Scientist: This site on the iron donor protein CyaY, from a Rickettsiales bacterium, is a sheet with exposed hydrophobic side chains, bordered by acidic and polar groups. How does a helical minibinder cover the greasy part while satisfying its rim?

The target is: MRAGFILRRIHGIAMYNNQRDLSSMTDEFHFHAYANATLQHIFDQLEQAYDDESLEDLDYDEGSGILSIVTPSGQTFIVSKHGPSQQLWLASPISGGLHADFNESEQEWLLPDGRDLKDVLAEDLVTTAGIRIRL

The starting binder is: KKIKKYIQLMIKAFKEAQEAVAEVSSHGNSKDAEEFMDELFNFIAELFTKYRDFDEDDDDYIEAIKKILKKFQPALEKLLDIIKKLQ

Predicted starting complex, target first:
């Protein structure tokens, strides 16, 4: 009751003065939440492959938002947050450099050709390391 | 082992460049910084594509890394100049 009245007054003032800034902060917050969850999910799904030595290295630097994957033959992947464009970036020894935008309707990071970035990574891991996994 | 060391150095350099670009972008000079990061990332991906097999003493891989550093030196100087203007 009293909190609802105060919140409505504060919301109105913030909308007038910081509408553009508030929208940008909200989009940035959602980007980081989605990106962090995606990188953590990929790391978690690949952790068993690392433990059984199907991967030479698996590292997720949460502070920088960089996930690195190294196969036993030395082939390297990077999946990285890119804050300025609000994208996930994949560097793959098979597919090259790819940039994905989050699609809230699909809840997926989509490439310009409409493919899910996680599906490309999974396919490329089959090719490079024989890892069959659903990401 | 030597190839892993250079991969780790490339990832570290990418991380440091990403942090610098984020700083520049927060001050409104995002277009040139984003083009730099796009070019850097695509070149790193091309490097990973070309050197798919591990070889501890692969001199071709080391030369590719040197080529990256030479290619991006002008872009790094441009980025640093932008950062100085923001101060």
């Amino acid at each position: 009751m009293r909190a609802g009245f105060i919140l409505r007054r504060i919301h109105g003032i913030a909308m007038y003065n910081n509408q553009r800034d508030l929208s940008s902060m909200t989009d940035e917050f959602h980007f980081h939440a989605y990106a962090n969850a995606t990188l953590q999910h990929i790391f978690d799904q690949l952790e068993q492959a690392y433990d059984d030595e199907s991967l030479e290295d698996l590292d997720y630097d949460e502070g920088s938002g960089i996930l690195s994957i190294v196969t036993p033959s030395g082939q390297t992947f990077i999946v990285s947050k890119h804050g300025p464009s609000q994208q996930l970036w994949l560097a793959s020894p098979i597919s090259g450099g790819l940039h994905a935008d989050f699609n809230e309707s699909e809840q997926e990071w989509l490439l310009p050709d409409g493919r899910d970035l996680k599906d490309v990574l999974a396919e490329d891991l089959v090719t490079t390391a024989g890892i069959r996994i659903r990401l | 082992k030597k190839i892993k060391k250079y991969i780790q150095l490339m990832i570290k350099a990418f991380k440091e460049a990403q942090e610098a670009v984020a700083e520049v972008s927060s001050h409104g000079n995002s277009k040139d910084a984003e083009e730099f990061m796009d070019e850097l990332f695509n070149f790193i991906a091309e490097l990973f594509t070309k050197y798919r097999d591990f070889d501890e003493d692969d001199d071709d891989y080391i030369e590719a890394i040197k080529k990256i550093l030479k290619k991006f030196q002008p872009a790094l100087e441009k980025l640093l100049d932008i950062i100085k203007k923001l101060q």

Colleague: Its first two helices lie against that sheet. The structures and outcomes here are computed by a model, not measured. Each variant is compared with the template, the best design so far. Edited residues are the binder's, and the residues they touch are the target's.

Scientist: Take A22->G, F41->T and R52->K. A22 grazes P84, F41 rests on W89, L90 and A91, and R52 lies against Q75.

Colleague: That variant scores far below the template, with no reliable docked arrangement. Threonine probably covers too little of the hydrophobic patch, though glycine may also loosen the first helix.

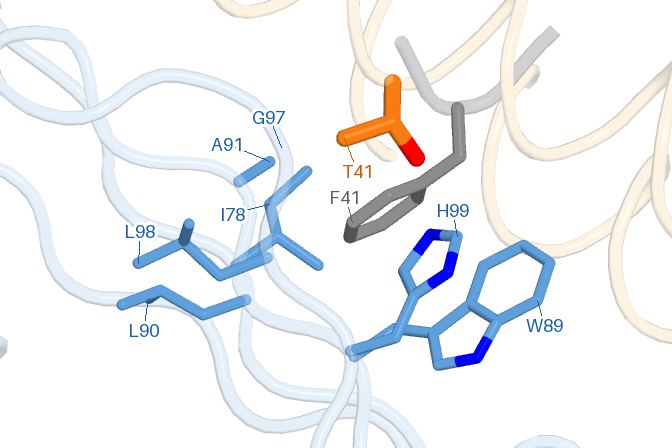
F41->T beside target W89, L90 and A91, with the old side chain gray, the new one orange and target residues blue. The close-ups each come from a single predicted structure, whose polar contacts are dashed; the text follows the consensus of the predictions, so the two can differ.

Scientist: What about K4->M, F41->I and R52->A? K4 forms a salt bridge with E56.

Colleague: Together they are predicted to weaken binding greatly, again leaving the placement uncertain. Both variants remove the F41 ring, which suggests it matters, but neither isolates it.

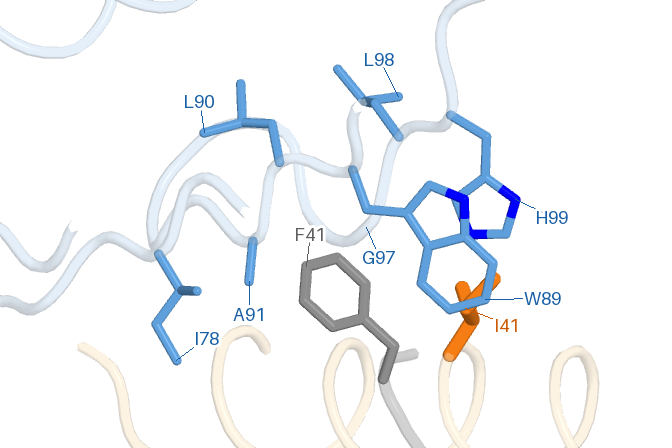
F41->I near target W89, L90 and A91, laid onto the earlier pose.

Scientist: And R52->Q alone, at the Q75 contact?

Colleague: It is predicted to be harmless, with no real gain. Glutamine still leans on Q75, so a positive charge seems unnecessary here.

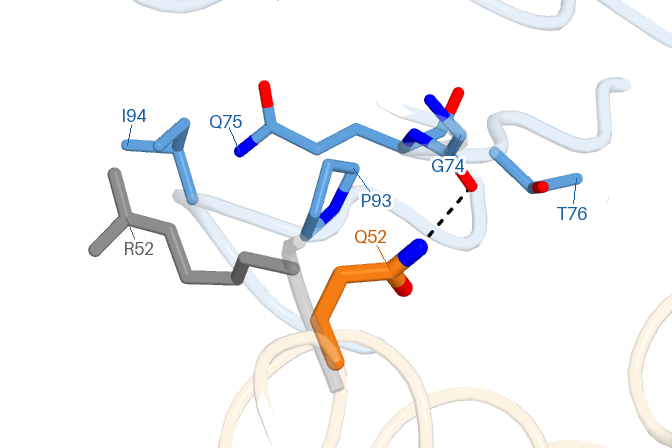
R52->Q beside target Q75.

Scientist: E34 sits against P84. What does E34->H do?

Colleague: It scores level with the template. Histidine keeps that contact, which apparently doesn't depend on an acid.

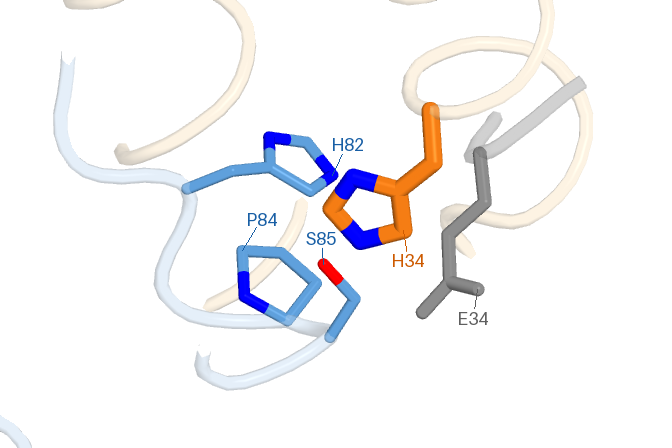
E34->H near target H82 and P84.

Scientist: Suppose K4->R, F48->L and R52->H come together. K4 pairs with E56, R52 meets Q75, and F48 covers T76, I78, A91 and P93.

Colleague: They are predicted to strengthen binding, and this becomes the template. R4 keeps the salt bridge and packs against E56, L48 retains all but P93, and H52 adds a hydrogen bond to Q75. That bond may help, but the credit is shared.

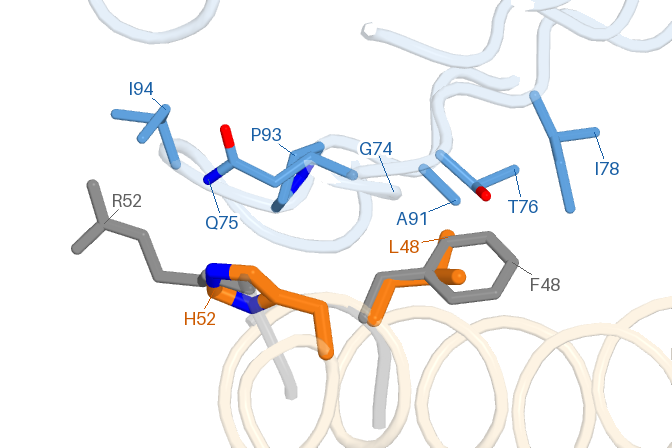
F48->L and R52->H near target Q75, T76, I78 and A91.

Scientist: Now I7->W, K15->L and L48->F? I7 touches T76, L48 touches T76, I78 and A91, and K15 pairs with D61 while lying across S64 and I66.

Colleague: The predicted harm is large, and no convincing complex emerges. Phenylalanine fit at 48 in the starting design, so the lost lysine charge or the bulky tryptophan is the likelier cause.

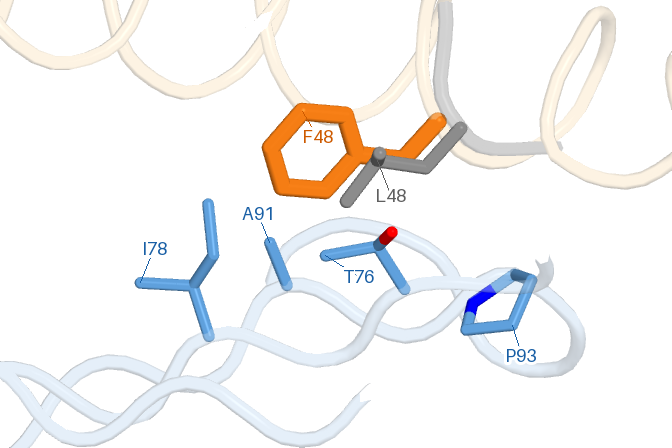
L48->F near target T76, I78, A91 and P93, laid onto the earlier pose.

Scientist: How about I11->L, E34->S and L48->I? I11 rests on I78, E34 now hydrogen-bonds to H82 beside P84, and L48 is as before.

Colleague: The variant scores about the same, so the template stays. L11 keeps I78, S34 hardly reaches the target, and I48 trades A91 for P93, while binder A45 loses its contacts. These positions seem to tolerate some reshaping.

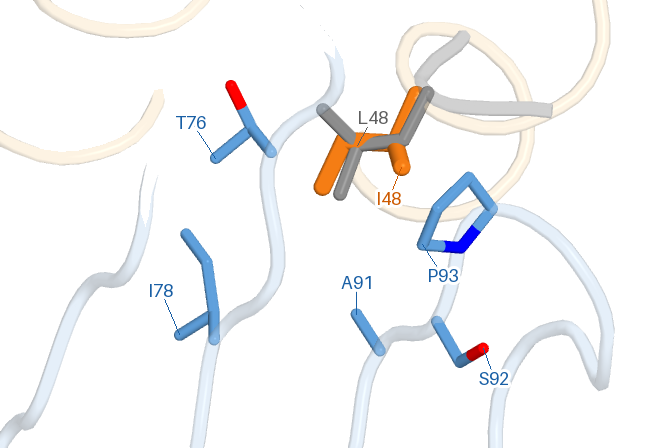
L48->I near target T76, I78 and P93.

Scientist: Consider K15->Y with T49->W. K15 has its bridge to D61, and T49 touches P93 and hydrogen-bonds to its backbone.

Colleague: This pair falls far below the template, without a dependable pose. Tyrosine cannot replace the salt bridge, and tryptophan may crowd the P93 loop. Either could be responsible.

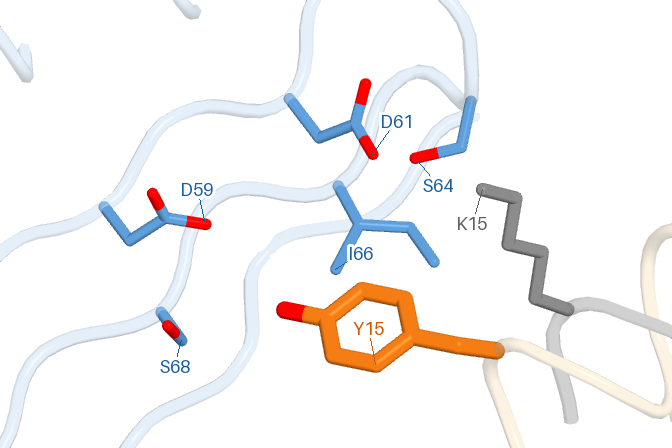
K15->Y near target D59, D61, S64 and I66.

Scientist: E19 has no consistent partner. What happens with E19->K?

Colleague: It is predicted to be helpful and is carried forward. K19 lies against G63 and S64, and the binder shifts. Its R4 gains G74 and its Q8 and I11 gain T76, while its M37 leaves H82 and W89 and its E34 loses the bond to H82. The gain may come from this reseating more than from charge.

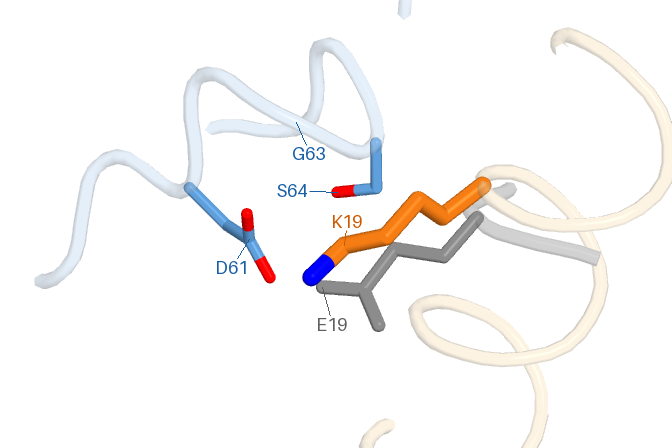
E19->K near target D61, G63 and S64, with the old binder laid onto the new pose.

Scientist: And A22->N, K50->L and I65->M? None of the three steadily touches the target.

Colleague: That scores above the template and replaces it. N22 hydrogen-bonds to the backbone of G63, while L50 and M65 stay out of contact. Binder K15 and K19 settle against D61, and binder Q18 gives up its hydrogen bonds to pack on S64. The asparagine plausibly anchors the loop, though the other edits could act through the fold.

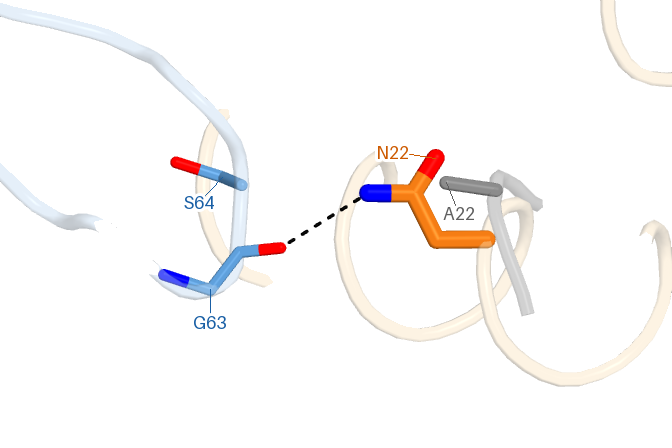
A22->N beside target G63 and S64.

Scientist: Take Q18->E, K19->E and Y51->F. Q18 lies on S64 and I66. K19 now forms a salt bridge with D61 and touches G63 and S64. Y51 meets G74 and Q75 and hydrogen-bonds to the S73 backbone.

Colleague: Binding is predicted to weaken sharply. E18 only brushes the target, E19 and F51 disengage, and binder K15 loses its bond to S68. Two added acids near an acidic edge could repel it, and phenylalanine lacks the hydroxyl that probably holds S73.

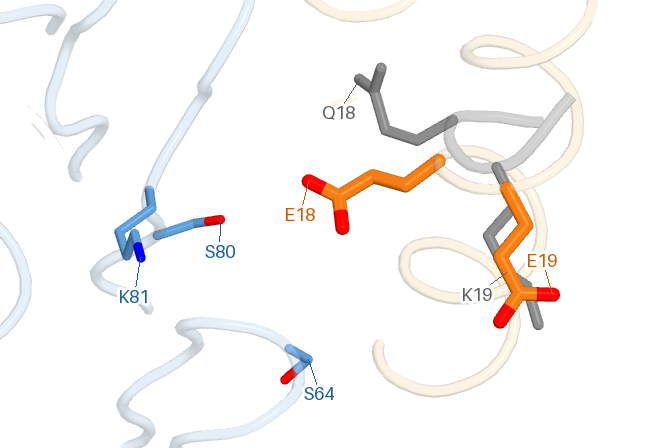
Q18->E and K19->E with target S64, S80 and K81, the old binder laid onto the new pose.

Scientist: What of K19->E by itself, at that D61 bridge?

Colleague: It is predicted to be harmless, and the template keeps K19. Glutamate still packs on G63 and S64, despite the like charge of D61 nearby. So the bridge looks dispensable in this template, and the preceding drop probably needs the edit at 18 or 51.

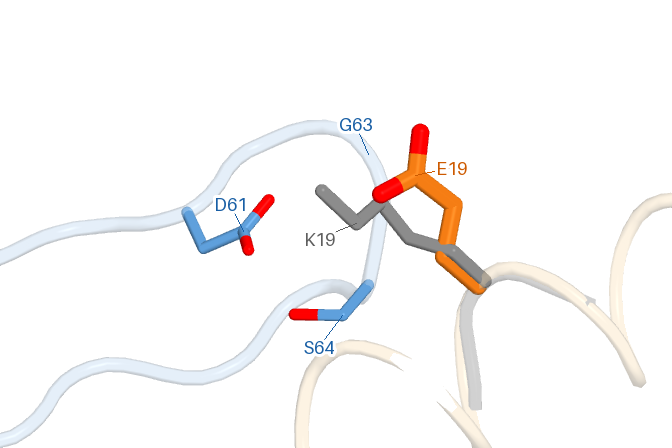
K19->E near target D61, G63 and S64.

Scientist: How do I11->V and T49->V fare? I11 touches T76 and I78, and T49 now just skims S92, P93 and G96.

Colleague: They are predicted to strengthen binding, giving a new template. V11 keeps I78, and V49 packs against P93. Binder I44 gains I78 and binder L48 gains A91 and P93, though binder Q8 loses its bond to T76. A smaller residue at 11 may let the helices sit closer, and valine suits a proline ring, but neither is isolated.

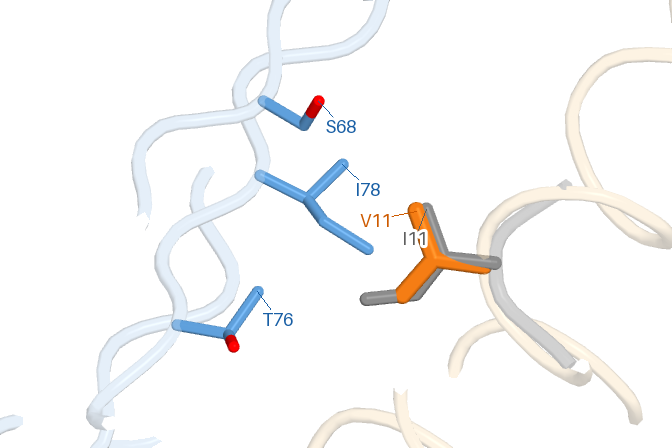
I11->V near target T76 and I78.

Scientist: Then D38->E with D59->L? D38 hydrogen-bonds to H82 and touches W89. The binder's D59, in its third helix, has no partner.

Colleague: The pair is predicted to be harmful. E38 keeps W89 but loses H82, and L59 touches nothing on the target. The extra methylene probably misplaces the carboxylate, although L59 could affect the fold.

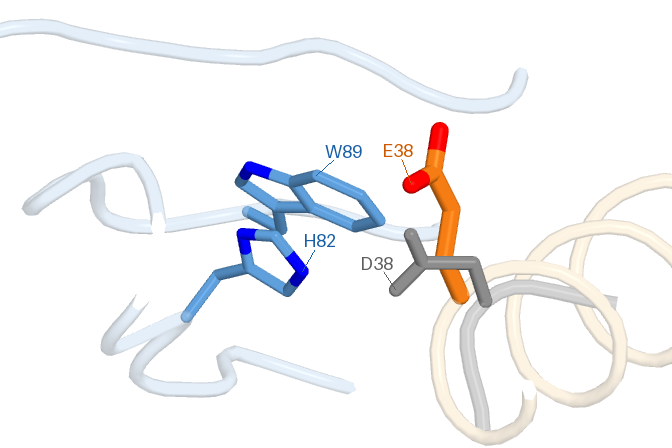
D38->E beside target H82 and W89.

Scientist: What about Q18->K, K71->E and L76->N? Q18 lies on S64 and I66, and the other two are third-helix residues without target contacts.

Colleague: That scores far below the template. K18 keeps both partners, but binder K15 stops packing on D61 and binder I44 leaves I78. These changes hardly explain so large a drop. Asparagine in place of leucine may destabilize the bundle.

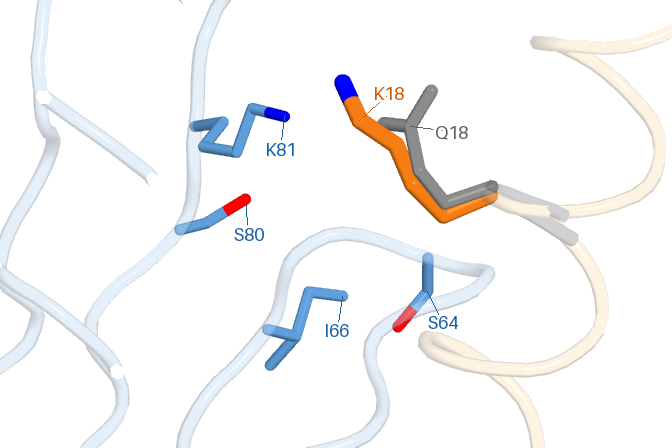
Q18->K near target S64 and I66.

Scientist: Consider F14->W, K15->N and Y51->L. F14 rests on I66. K15 now pairs with the target's D59, hydrogen-bonds to S68 and touches D61 and I66. Y51 holds S73, G74 and Q75.

Colleague: A large weakening of binding is predicted. W14 keeps I66 and adds S80, but N15 retains only I66, L51 disengages, and binder R4 loses its bond to the P72 backbone. Losing polar anchors on both helices is the likely cost.

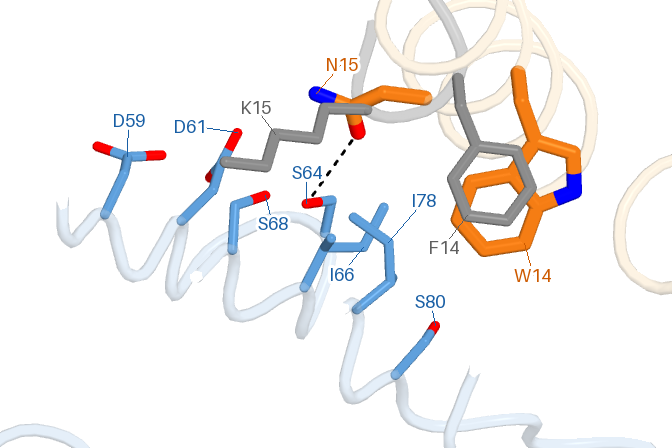
K15->N and F14->W near target D59, D61, I66, S68 and S80.

Scientist: And Q18->T alone, against S64 and I66?

Colleague: It scores below the template. Threonine touches both, yet the binder loses its N22 bond to G63 and its I44 and H52 packing on I78 and Q75, while its L48 gains I78. A short, branched side chain may seat the helix differently, with effects well beyond its neighbors.

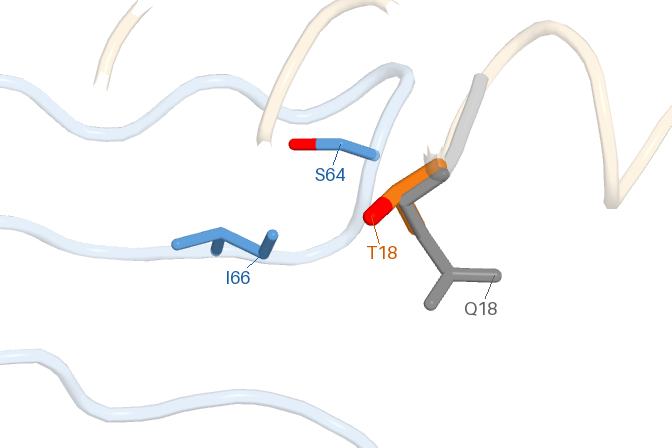
Q18->T near target S64 and I66, with the old binder laid onto the new pose.

Scientist: How about D38->E, H52->R and F54->Y? D38 holds H82 and W89, H52 hydrogen-bonds to Q75 and touches P93 and I94, and F54 has no steady contact.

Colleague: They are predicted to weaken binding. E38 again loses H82, neither R52 nor Y54 engages the target, and binder L48 swaps P93 for I78. The lost bonds to H82 and Q75 may both contribute.

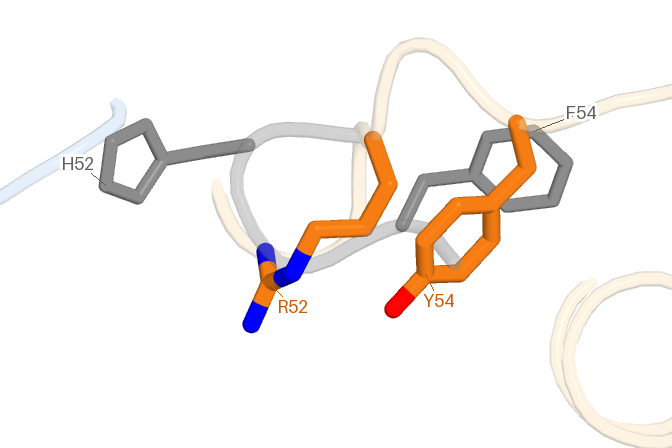
H52->R and F54->Y, with the old binder laid onto the new pose and no target residue near enough to draw.

Scientist: Which design comes out best overall?

Colleague: The template carrying K4->R, I11->V, E19->K, A22->N, F48->L, T49->V, K50->L, R52->H and I65->M. It scores far above the start, with a confidently predicted interface.

Its sequence is: KKIRKYIQLMVKAFKEAQKAVNEVSSHGNSKDAEEFMDELFNFIAELLVLYHDFDEDDDDYIEAMKKILKKFQPALEKLLDIIKKLQ

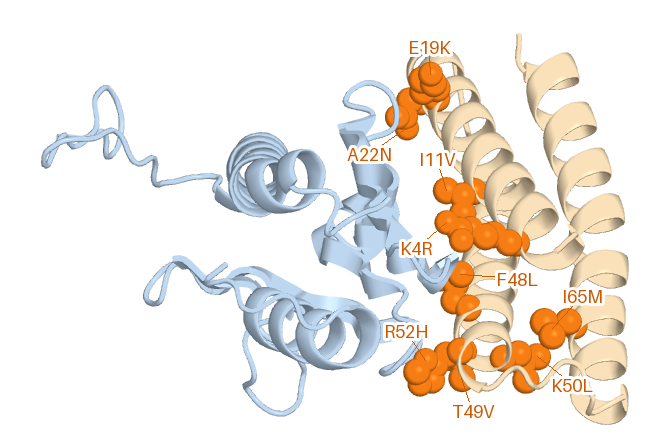
The final complex, with the target pale blue, the binder pale orange and side chains that differ from the start as orange spheres.

Scientist: So what does this target want from a binder?

Colleague: The predictions favor a hydrophobic center, with binder F41 over target W89, L90 and A91, F14 on I66, and modest aliphatic side chains at binder positions 11, 44, 48 and 49 covering T76, I78 and P93.

At the rim they favor polar groups of the right reach: binder K15 toward target D59 and S68, Q18 on S64 and I66, N22 at the G63 backbone, D38 at H82, R4 and Y51 at the backbones of P72 and S73, and H52 at Q75. Binder position 34 is forgiving, and 19 accepts either charge once the later edits are in place.

They disfavor threonine at binder position 18 and, judging only from combined edits, removing the F41 ring, the K15 charge or the Y51 hydroxyl, lengthening D38, or putting tryptophan at 7 or 49.